# A helical minibinder against isochorismatase hydrolase

A phenylalanine sits in a loop of the target, an isochorismatase hydrolase from the Terrabacteria group, with an aspartate beside it and two histidines just beyond. This stretch and a neighbouring leucine-bearing helix form the site for a 63-residue minibinder.

Target: MSEALLIVDVQGGFINDFTHHIPQRIVQLIERDRYSPILFTRFINQPDAPYSRFLGWEGCNCEPETNMAPELESFAEQDLIFSKLGLCGLPNELADYLQQQNIKSLLIVGIDTDMCVLKIAMDIFDLGIEPIVLTDCCASTAGLQAHLAGLAVLSRNIGATRLRDAGLGGGMLAAP

Starting binder: MPYKGKYSKRIRKDVEEFLEKLREKMKATGRDLDPEDLENLDYAKIYLRLHGFSEEEISKFKV

In silico complex, binder last:
């Protein structure tokens, strides 16, 4: 297995009624196929950051909310976890890593389809790295309609052929 | 994380709200669903499967 995988913000603070299936679904993905490298982003909110100032949201600023979902801990190598300090997009350190390792395409899973997943996929696109979003391994903390809105924007920005079903069963199929 | 009951109710409500928006769109435009709406409806069924709904239960979700 030679494909690189990025797991976006699958943390305690982002697990709710709509996203609770995501950690185990990603475990199933990793256990079915071998990915190398397996990369993580971890959102850590900051005082006076845009989320507080503009959205009035203070969540995910400390443990346990900032902790990786426990199902994924055994796959997380410490030097391959890239923290985002009050940021939604691709961290500079991760961008540097992707270019240093000459990674040409990246499979993207995680939370939220319509926020950090969306922005990171477009940032990766701008680096000339092919982003591939595994749609049935992504979800939105705001539910189905937010997820679908995220997919519509992604389809326009990175191309519909880069929104793919992971093939785990029960996955999304393009309607004829 | 095996959450039965509570999450099932939330997921059912989530999908029903989506279906209601599709019905409202059809009423407002006087037209059948467009291709994007049909794709999203298909995904709503996948979404239910991902959350553990049976095919029998899924078949009850209609525009």
């Amino acid at each position: 297995m030679s494909e690189a995988l990025l797991i976006v913000d699958v943390q305690g603070g982002f697990i709710n009624d709509f996203t609770h299936h995501i950690p185990q679904r990603i475990v199933q993905l990793i256990e079915r196929d071998r990915y190398s490298p397996i990369l993580f982003t971890r959102f850590i909110n900051q005082p006076d950051a845009p989320y507080s100032r503009f959205l009035g949201w203070e969540g995910c600023n400390c443990e346990p909310e900032t902790n990786m979902a426990p199902e994924l801990e055994s796959f997380a190598e410490q030097d391959l976890i890239f923290s985002k300090l009050g940021l939604c997009g691709l961290p500079n350190e991760l961008a540097d890593y992707l270019q240093q390792q000459n990674i040409k395409s990246l499979l993207i899973v995680g939370i939220d389809t319509d926020m950090c997943v969306l922005k990171i996929a477009m940032d990766i696109f701008d680096l000339g790295i092919e982003p591939i979003v595994l749609t049935d391994c992504c979800a939105s903390t705001a539910g189905l309609q937010a997820h679908l809105a995220g997919l519509a924007v992604l389809s326009r920005n990175i191309g519909a052929t880069r929104l793919r079903d992971a093939g785990l069963g029960g996955g999304m199929l393009a309607a004829p | 994380m095996p959450y039965k009951g509570k999450y099932s109710k939330r997921i059912r409500k989530d999908v029903e709200e989506f279906l209601e928006k599709l019905r409202e769109k059809m009423k407002a435009t006087g037209r059948d669903l467009d291709p994007e709406d049909l794709e999203n409806l298909d995904y709503a069924k996948i979404y239910l499967r991902l959350h553990g709904f049976s095919e029998e239960e899924i078949s009850k979700f209609k525009v």

All structures and outcomes here are computed, so they predict binding rather than measure it.

The binder's first helix runs from target Asp17 and Phe18 to Leu144, Gln145 and Leu148. Its second meets the same leucines and extends to target His20 and His21. Each design is made from the best so far, the incumbent, and compared with it.

## The aspartate loop and the leucine helix

Binder Tyr7→Lys is predicted to be neutral and is not kept. The tyrosine lies against target Asp17 and His20, whereas lysine keeps only Asp17, with no salt bridge despite the opposite charges. Small shifts at binder Leu50 and His51 accompany it. The aromatic ring appears dispensable.

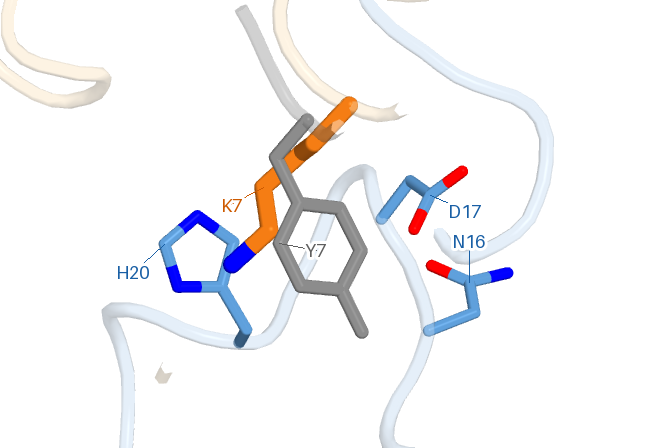
Binder Tyr7→Lys near target Asn16, Asp17 and His20, with the old side chain gray, the new one orange and target residues blue. Here and below, any dashes link polar atoms that lie close in one sampled model; the description keeps to bonds found in a majority of the models.

With binder Phe18→Gln + His51→Leu, the modelled interface deteriorates sharply, and the binder has no reliable placement. Its Phe18 had covered target Leu144, Gln145 and Leu148, while its His51 touched both histidines and hydrogen-bonded to His21. A polar amide is a poor partner for leucines, and leucine's side chain cannot hydrogen-bond, so either mutation could be responsible.

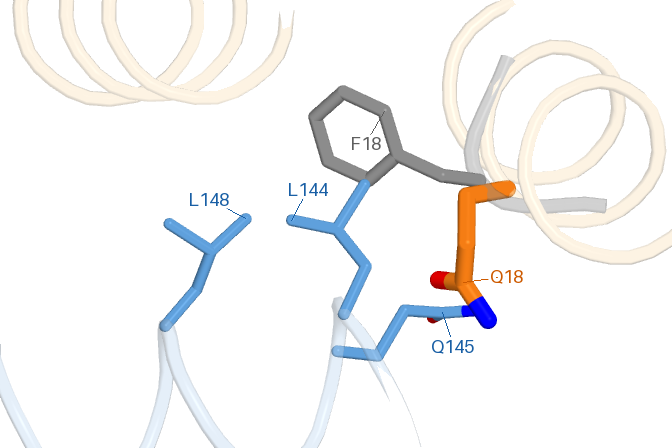
Binder Phe18→Gln laid onto the incumbent's pose, beside target Leu144, Gln145 and Leu148.

## Along the second helix

Binder Ile46→His is predicted to impair binding. Isoleucine has no lasting target contact, while histidine hydrogen-bonds to target Asp165. Binder Tyr43 also reaches target Leu151, and binder Arg49 makes a backbone hydrogen bond with target Gly171, though binder His51 leaves target His20. These mostly added contacts do not explain the decline; perhaps the isoleucine supports the binder's own fold.

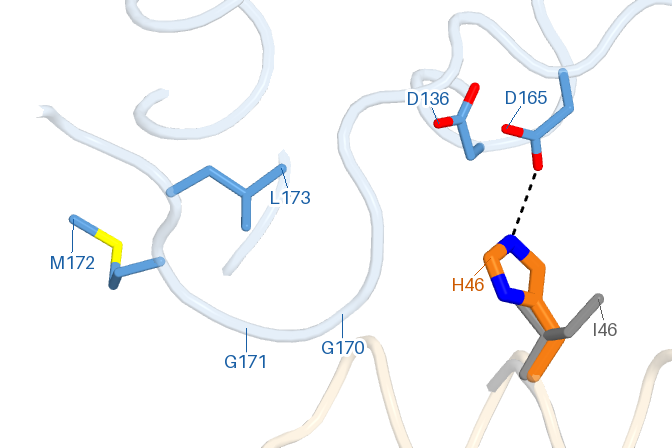
Binder Ile46→His among target Asp136, Asp165, Gly171 and Met172.

Binder Glu36→Gln leaves the ranking essentially unchanged, and the starting design stays. Glutamate only grazes target Ala152, and glutamine finds no regular partner, so charge seems unimportant at this edge. Binder His51 loses its contact with target His20 and its hydrogen bond to His21 without evident cost.

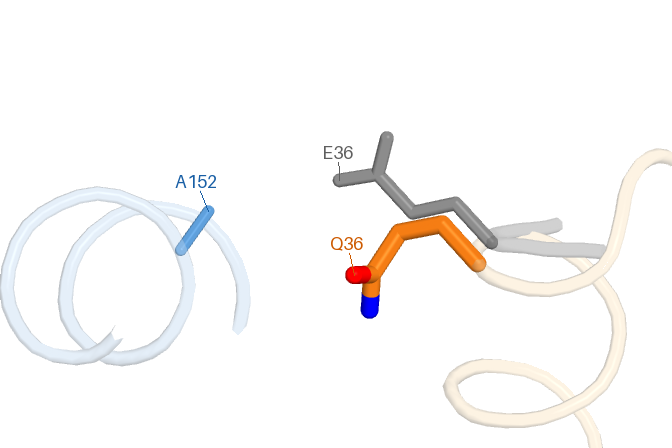
Binder Glu36→Gln next to target Ala152.

The pair Arg10→Tyr + Tyr43→Gln ranks lower. Binder Tyr10 still rests against target Asp17 but cannot reproduce arginine's salt bridge. Binder Gln43 keeps target Leu148 and gains Leu151, giving up Leu144 and the contact and hydrogen bond with His147. The lost charge pair is a plausible cause, but the two effects are not separated.

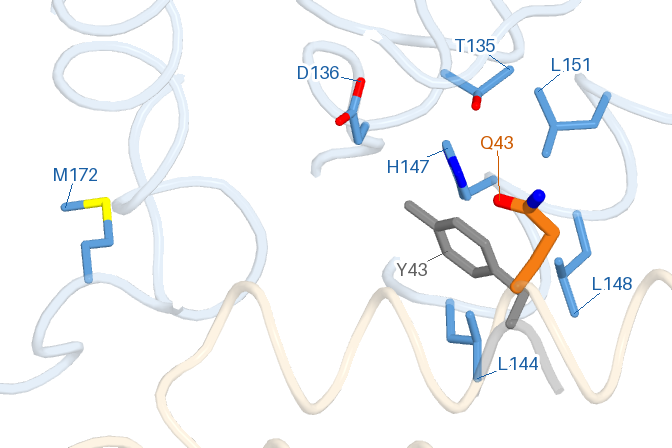
Binder Tyr43→Gln with target Leu144, His147, Leu148 and Leu151.

On its own, binder Tyr43→Arg is predicted to improve binding, and this design becomes the incumbent. Arginine likewise trades target Leu144 and His147 for Leu151 while keeping Leu148, so tyrosine's hydrogen bond is not required. Binder His51 also gains target Phe18 and a hydrogen bond to His20. Arginine's long aliphatic stem may suit the leucines while leaving its charge solvated, although glutamine touched the same pair, so contacts alone do not account for the gain.

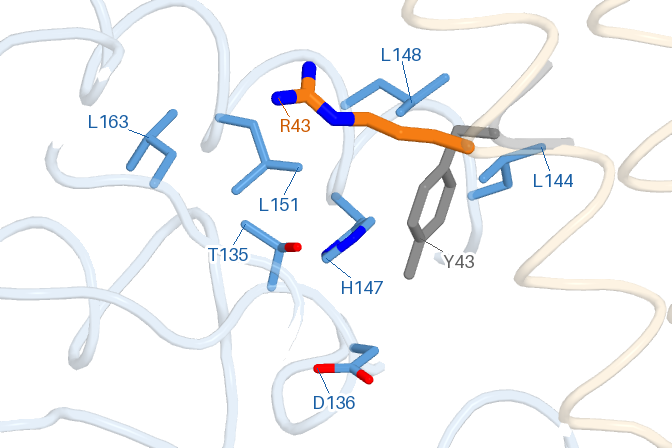
Binder Tyr43→Arg with target Asp136, Leu144, His147, Leu148 and Leu151.

## Around the target's Phe18 and Leu144

Binder Tyr7→Val + Arg10→Trp + Ile11→Lys + Leu50→Ser is predicted to be strongly deleterious, and no dependable complex emerges. Besides shrinking position 7, it removes the salt bridge to target Asp17, puts a charge where isoleucine met target Phe18, and takes away the leucine lying against target His21, Arg25 and Asp136. The blame cannot be assigned to any one change.

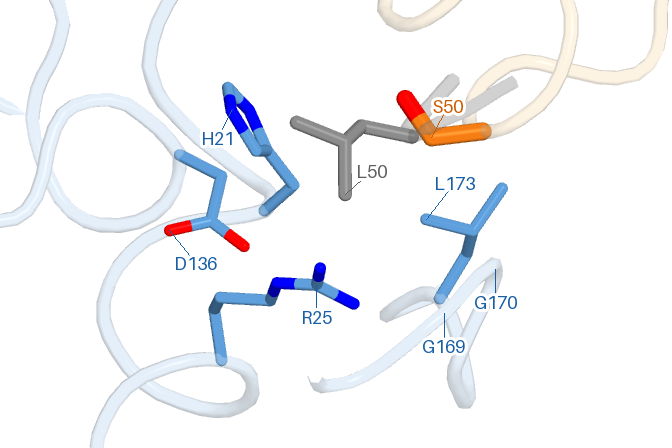
Binder Leu50→Ser laid onto the incumbent's pose, near target His21, Arg25 and Asp136.

Binder Asp14→Gln + Tyr47→Val ranks far lower, again without a settled pose. Both original residues touch target Leu144, and the aspartate also nestles against target Phe18 and Gly143 and hydrogen-bonds to the Leu144 backbone. Glutamine may be too long for that geometry, and valine too short to replace the ring.

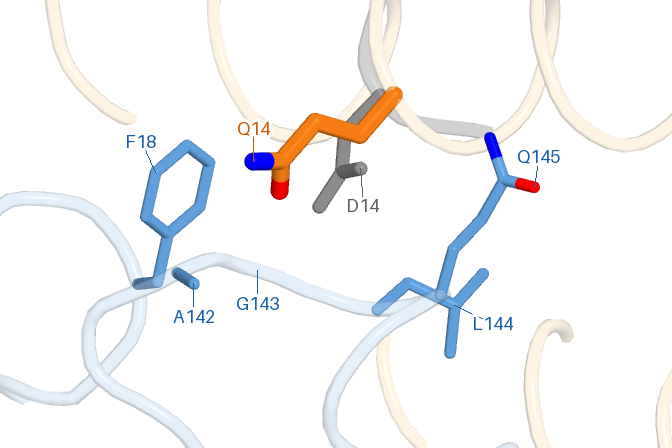
Binder Asp14→Gln superposed on the incumbent's pose, with target Phe18, Gly143, Leu144 and Gln145.

For binder Tyr7→Lys + Asn40→Ser, the predicted effect is neutral, and neither is retained. Lysine only brushes target Asp17 and His20, and serine loosens asparagine's contact with target Leu148. Target His20 exchanges its hydrogen bond with binder His51 for one with binder Tyr3. Both mutated positions seem tolerant.

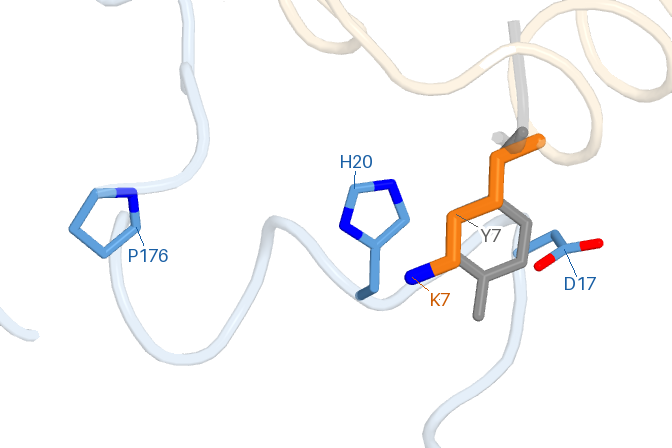
Binder Tyr7→Lys near target Asp17, His20 and Pro176.

Binder Tyr7→Asn + Asp14→Met + Arg43→Leu + His51→Ser is predicted to bind much more weakly, with its placement uncertain. Methionine cannot accept a hydrogen bond from the target's Leu144 backbone as a carboxylate can, and serine is probably too small to span target Phe18, His20 and His21. With the binder's Tyr7 and Arg43 replaced too, the cause remains open.

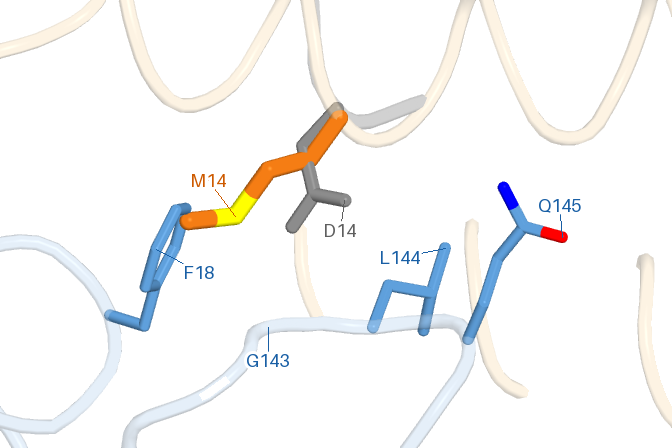
Binder Asp14→Met laid onto the incumbent's pose, beside target Phe18, Gly143 and Leu144.

## The histidine pair and the first helix

The modelled interface deteriorates severely with binder Tyr7→Arg + Glu17→Asp + Leu50→Val + His51→Lys, which yields no trustworthy pose. Binder Glu17 had only skimmed target Gln145, and position 7 has already tolerated a positive charge. Suspicion therefore falls on the other two: valine shortens the reach toward target His21, Arg25 and Asp136, and lysine replaces the ring beside the target's histidines.

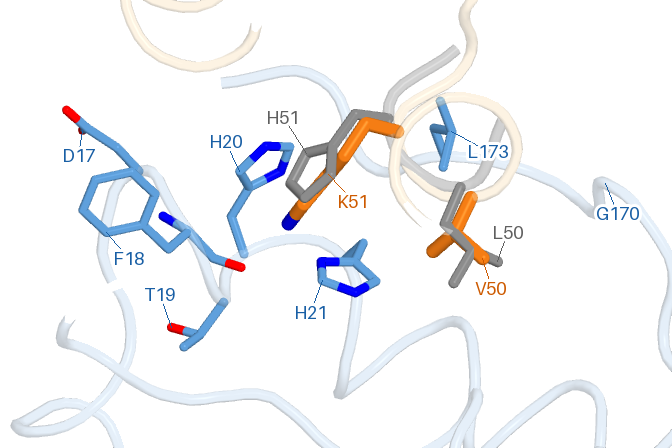
Binder Leu50→Val + His51→Lys superposed on the incumbent's pose, near target Phe18, His20 and His21.

Binder Tyr3→Ile + Arg10→Tyr + Phe18→Ser + Tyr47→Ala also ranks far lower and cannot be placed with confidence. Binder Tyr3 was marginal, but the other mutations remove the salt bridge to target Asp17 and two rings covering target Leu144. Serine and alanine would probably leave that hydrophobic surface exposed.

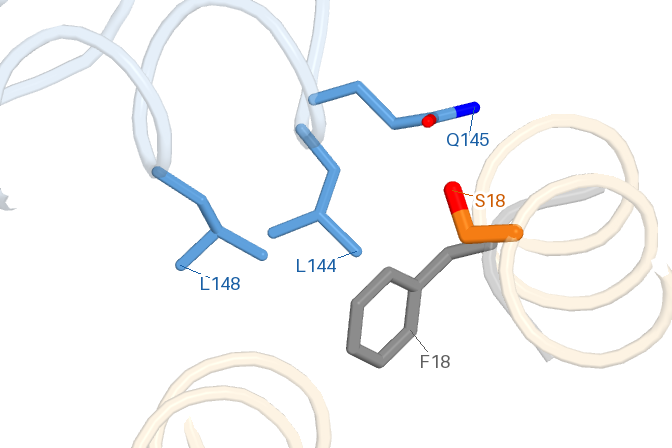
Binder Phe18→Ser laid onto the incumbent's pose, with target Leu144, Gln145 and Leu148.

Binder Tyr7→Ser + Glu17→Asp is predicted to bind more tightly, and both mutations are carried forward. Serine stays against target Asp17 and hydrogen-bonds to His20, while the binder's new Asp17 remains at the fringe of target Gln145. Binder Tyr3 now lies against target Ile15 and Asn16 and hydrogen-bonds to target Asp17. The smaller residue at position 7 may make room for it, though neither mutation is tested alone.

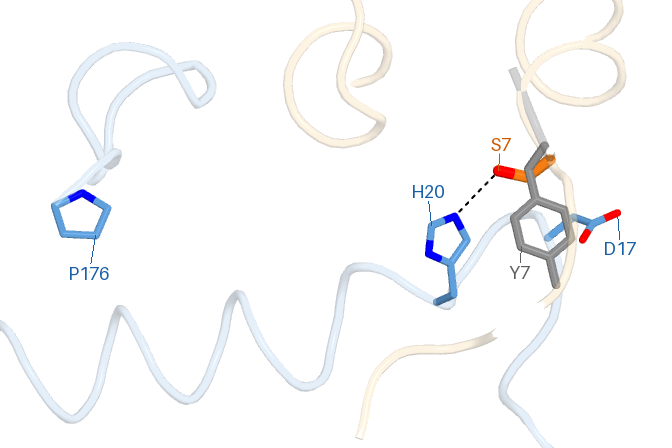
Binder Tyr7→Ser with target Asp17, His20 and Pro176.

## The rim and the centre of the site

Binder Pro2→Trp + Arg43→Gln is predicted to impair binding. Proline had only a glancing contact with target Glu71, whereas tryptophan reaches target Gly12, Pro64 and Pro70. Glutamine keeps arginine's partners, target Leu148 and Leu151. The contacts do not explain the loss, though both designs with binder Gln43 rank lower, each alongside another mutation.

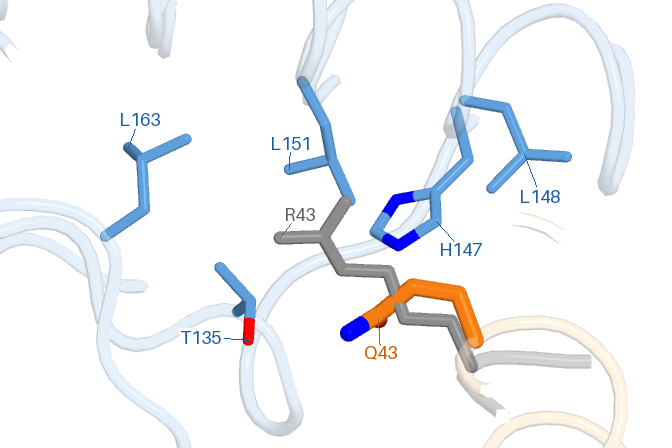
Binder Arg43→Gln near target His147, Leu148 and Leu151.

The single mutation Asp14→Ile in the binder is predicted to be strongly deleterious, leaving no convincing pose. Aspartate fits among target Phe18, Gly143 and Leu144 and hydrogen-bonds to the Leu144 backbone near the start of its helix. Isoleucine is branched and nonpolar, and would probably leave that backbone group unpaired. Together with the glutamine and methionine designs, this suggests a need for a short hydrogen-bond acceptor, despite the hydrophobic neighbours.

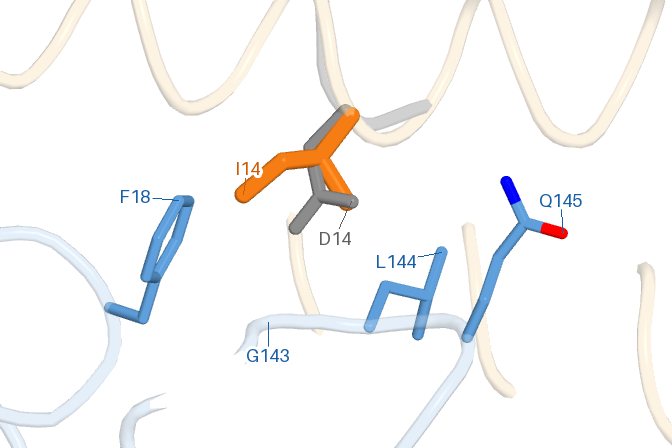
Binder Asp14→Ile laid onto the incumbent's pose, with target Phe18, Gly143, Leu144 and Gln145.

With binder Ser7→Val + Lys21→Val + Glu39→Leu + Ile58→Val, the modelled interface improves, and all four are kept. Binder Val7 retains target Asp17 but loses the hydrogen bond to His20, and binder Val21 only grazes target Gln145, to which lysine had hydrogen-bonded. Binder Tyr3 gives up its recent contacts, and positions 39 and 58 have no persistent target partner before or after. Contacts do not explain this gain, which may come from changes within the binder.

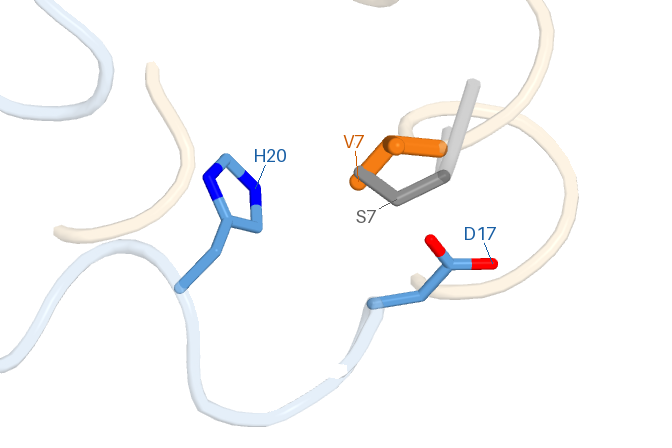
Binder Ser7→Val beside target Asp17 and His20.

## The interface as a whole

This last design is the best overall, with a confidently modelled interface, and is predicted to bind far more tightly than the start. It carries Tyr7→Val + Glu17→Asp + Lys21→Val + Glu39→Leu + Tyr43→Arg + Ile58→Val.

Final binder: MPYKGKVSKRIRKDVEDFLEVLREKMKATGRDLDPEDLLNLDRAKIYLRLHGFSEEEVSKFKV

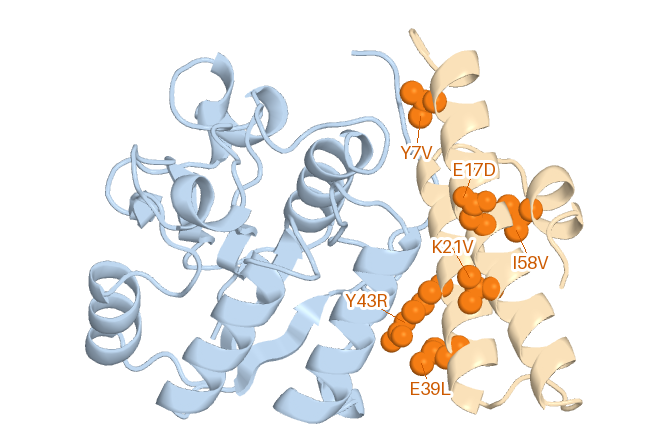
The final complex, with the target pale blue, the binder pale orange and side chains that differ from the start as orange spheres.

The predictions most clearly favor aspartate at binder position 14, bonded to the target's Leu144 backbone, and arginine over tyrosine at 43, lying along target Leu148 and Leu151. On evidence from combined mutations, they also favor keeping the binder's aromatic Phe18 and Tyr47 over target Leu144, its Ile11 against target Phe18, and its Arg10 paired with target Asp17. The same holds for binder Leu50 and His51 around target His21.

Binder position 7 accepts varied side chains, with small serine and valine in the highest-ranking designs, and positions 36 and 40 tolerate modest polar substitutions. The predictions argue against replacing Asp14, stripping the rings from the target's leucines, or putting histidine at binder position 46. Nor do they reward extra peripheral contacts for their own sake: this target appears to want one well-placed carboxylate surrounded by close hydrophobic packing.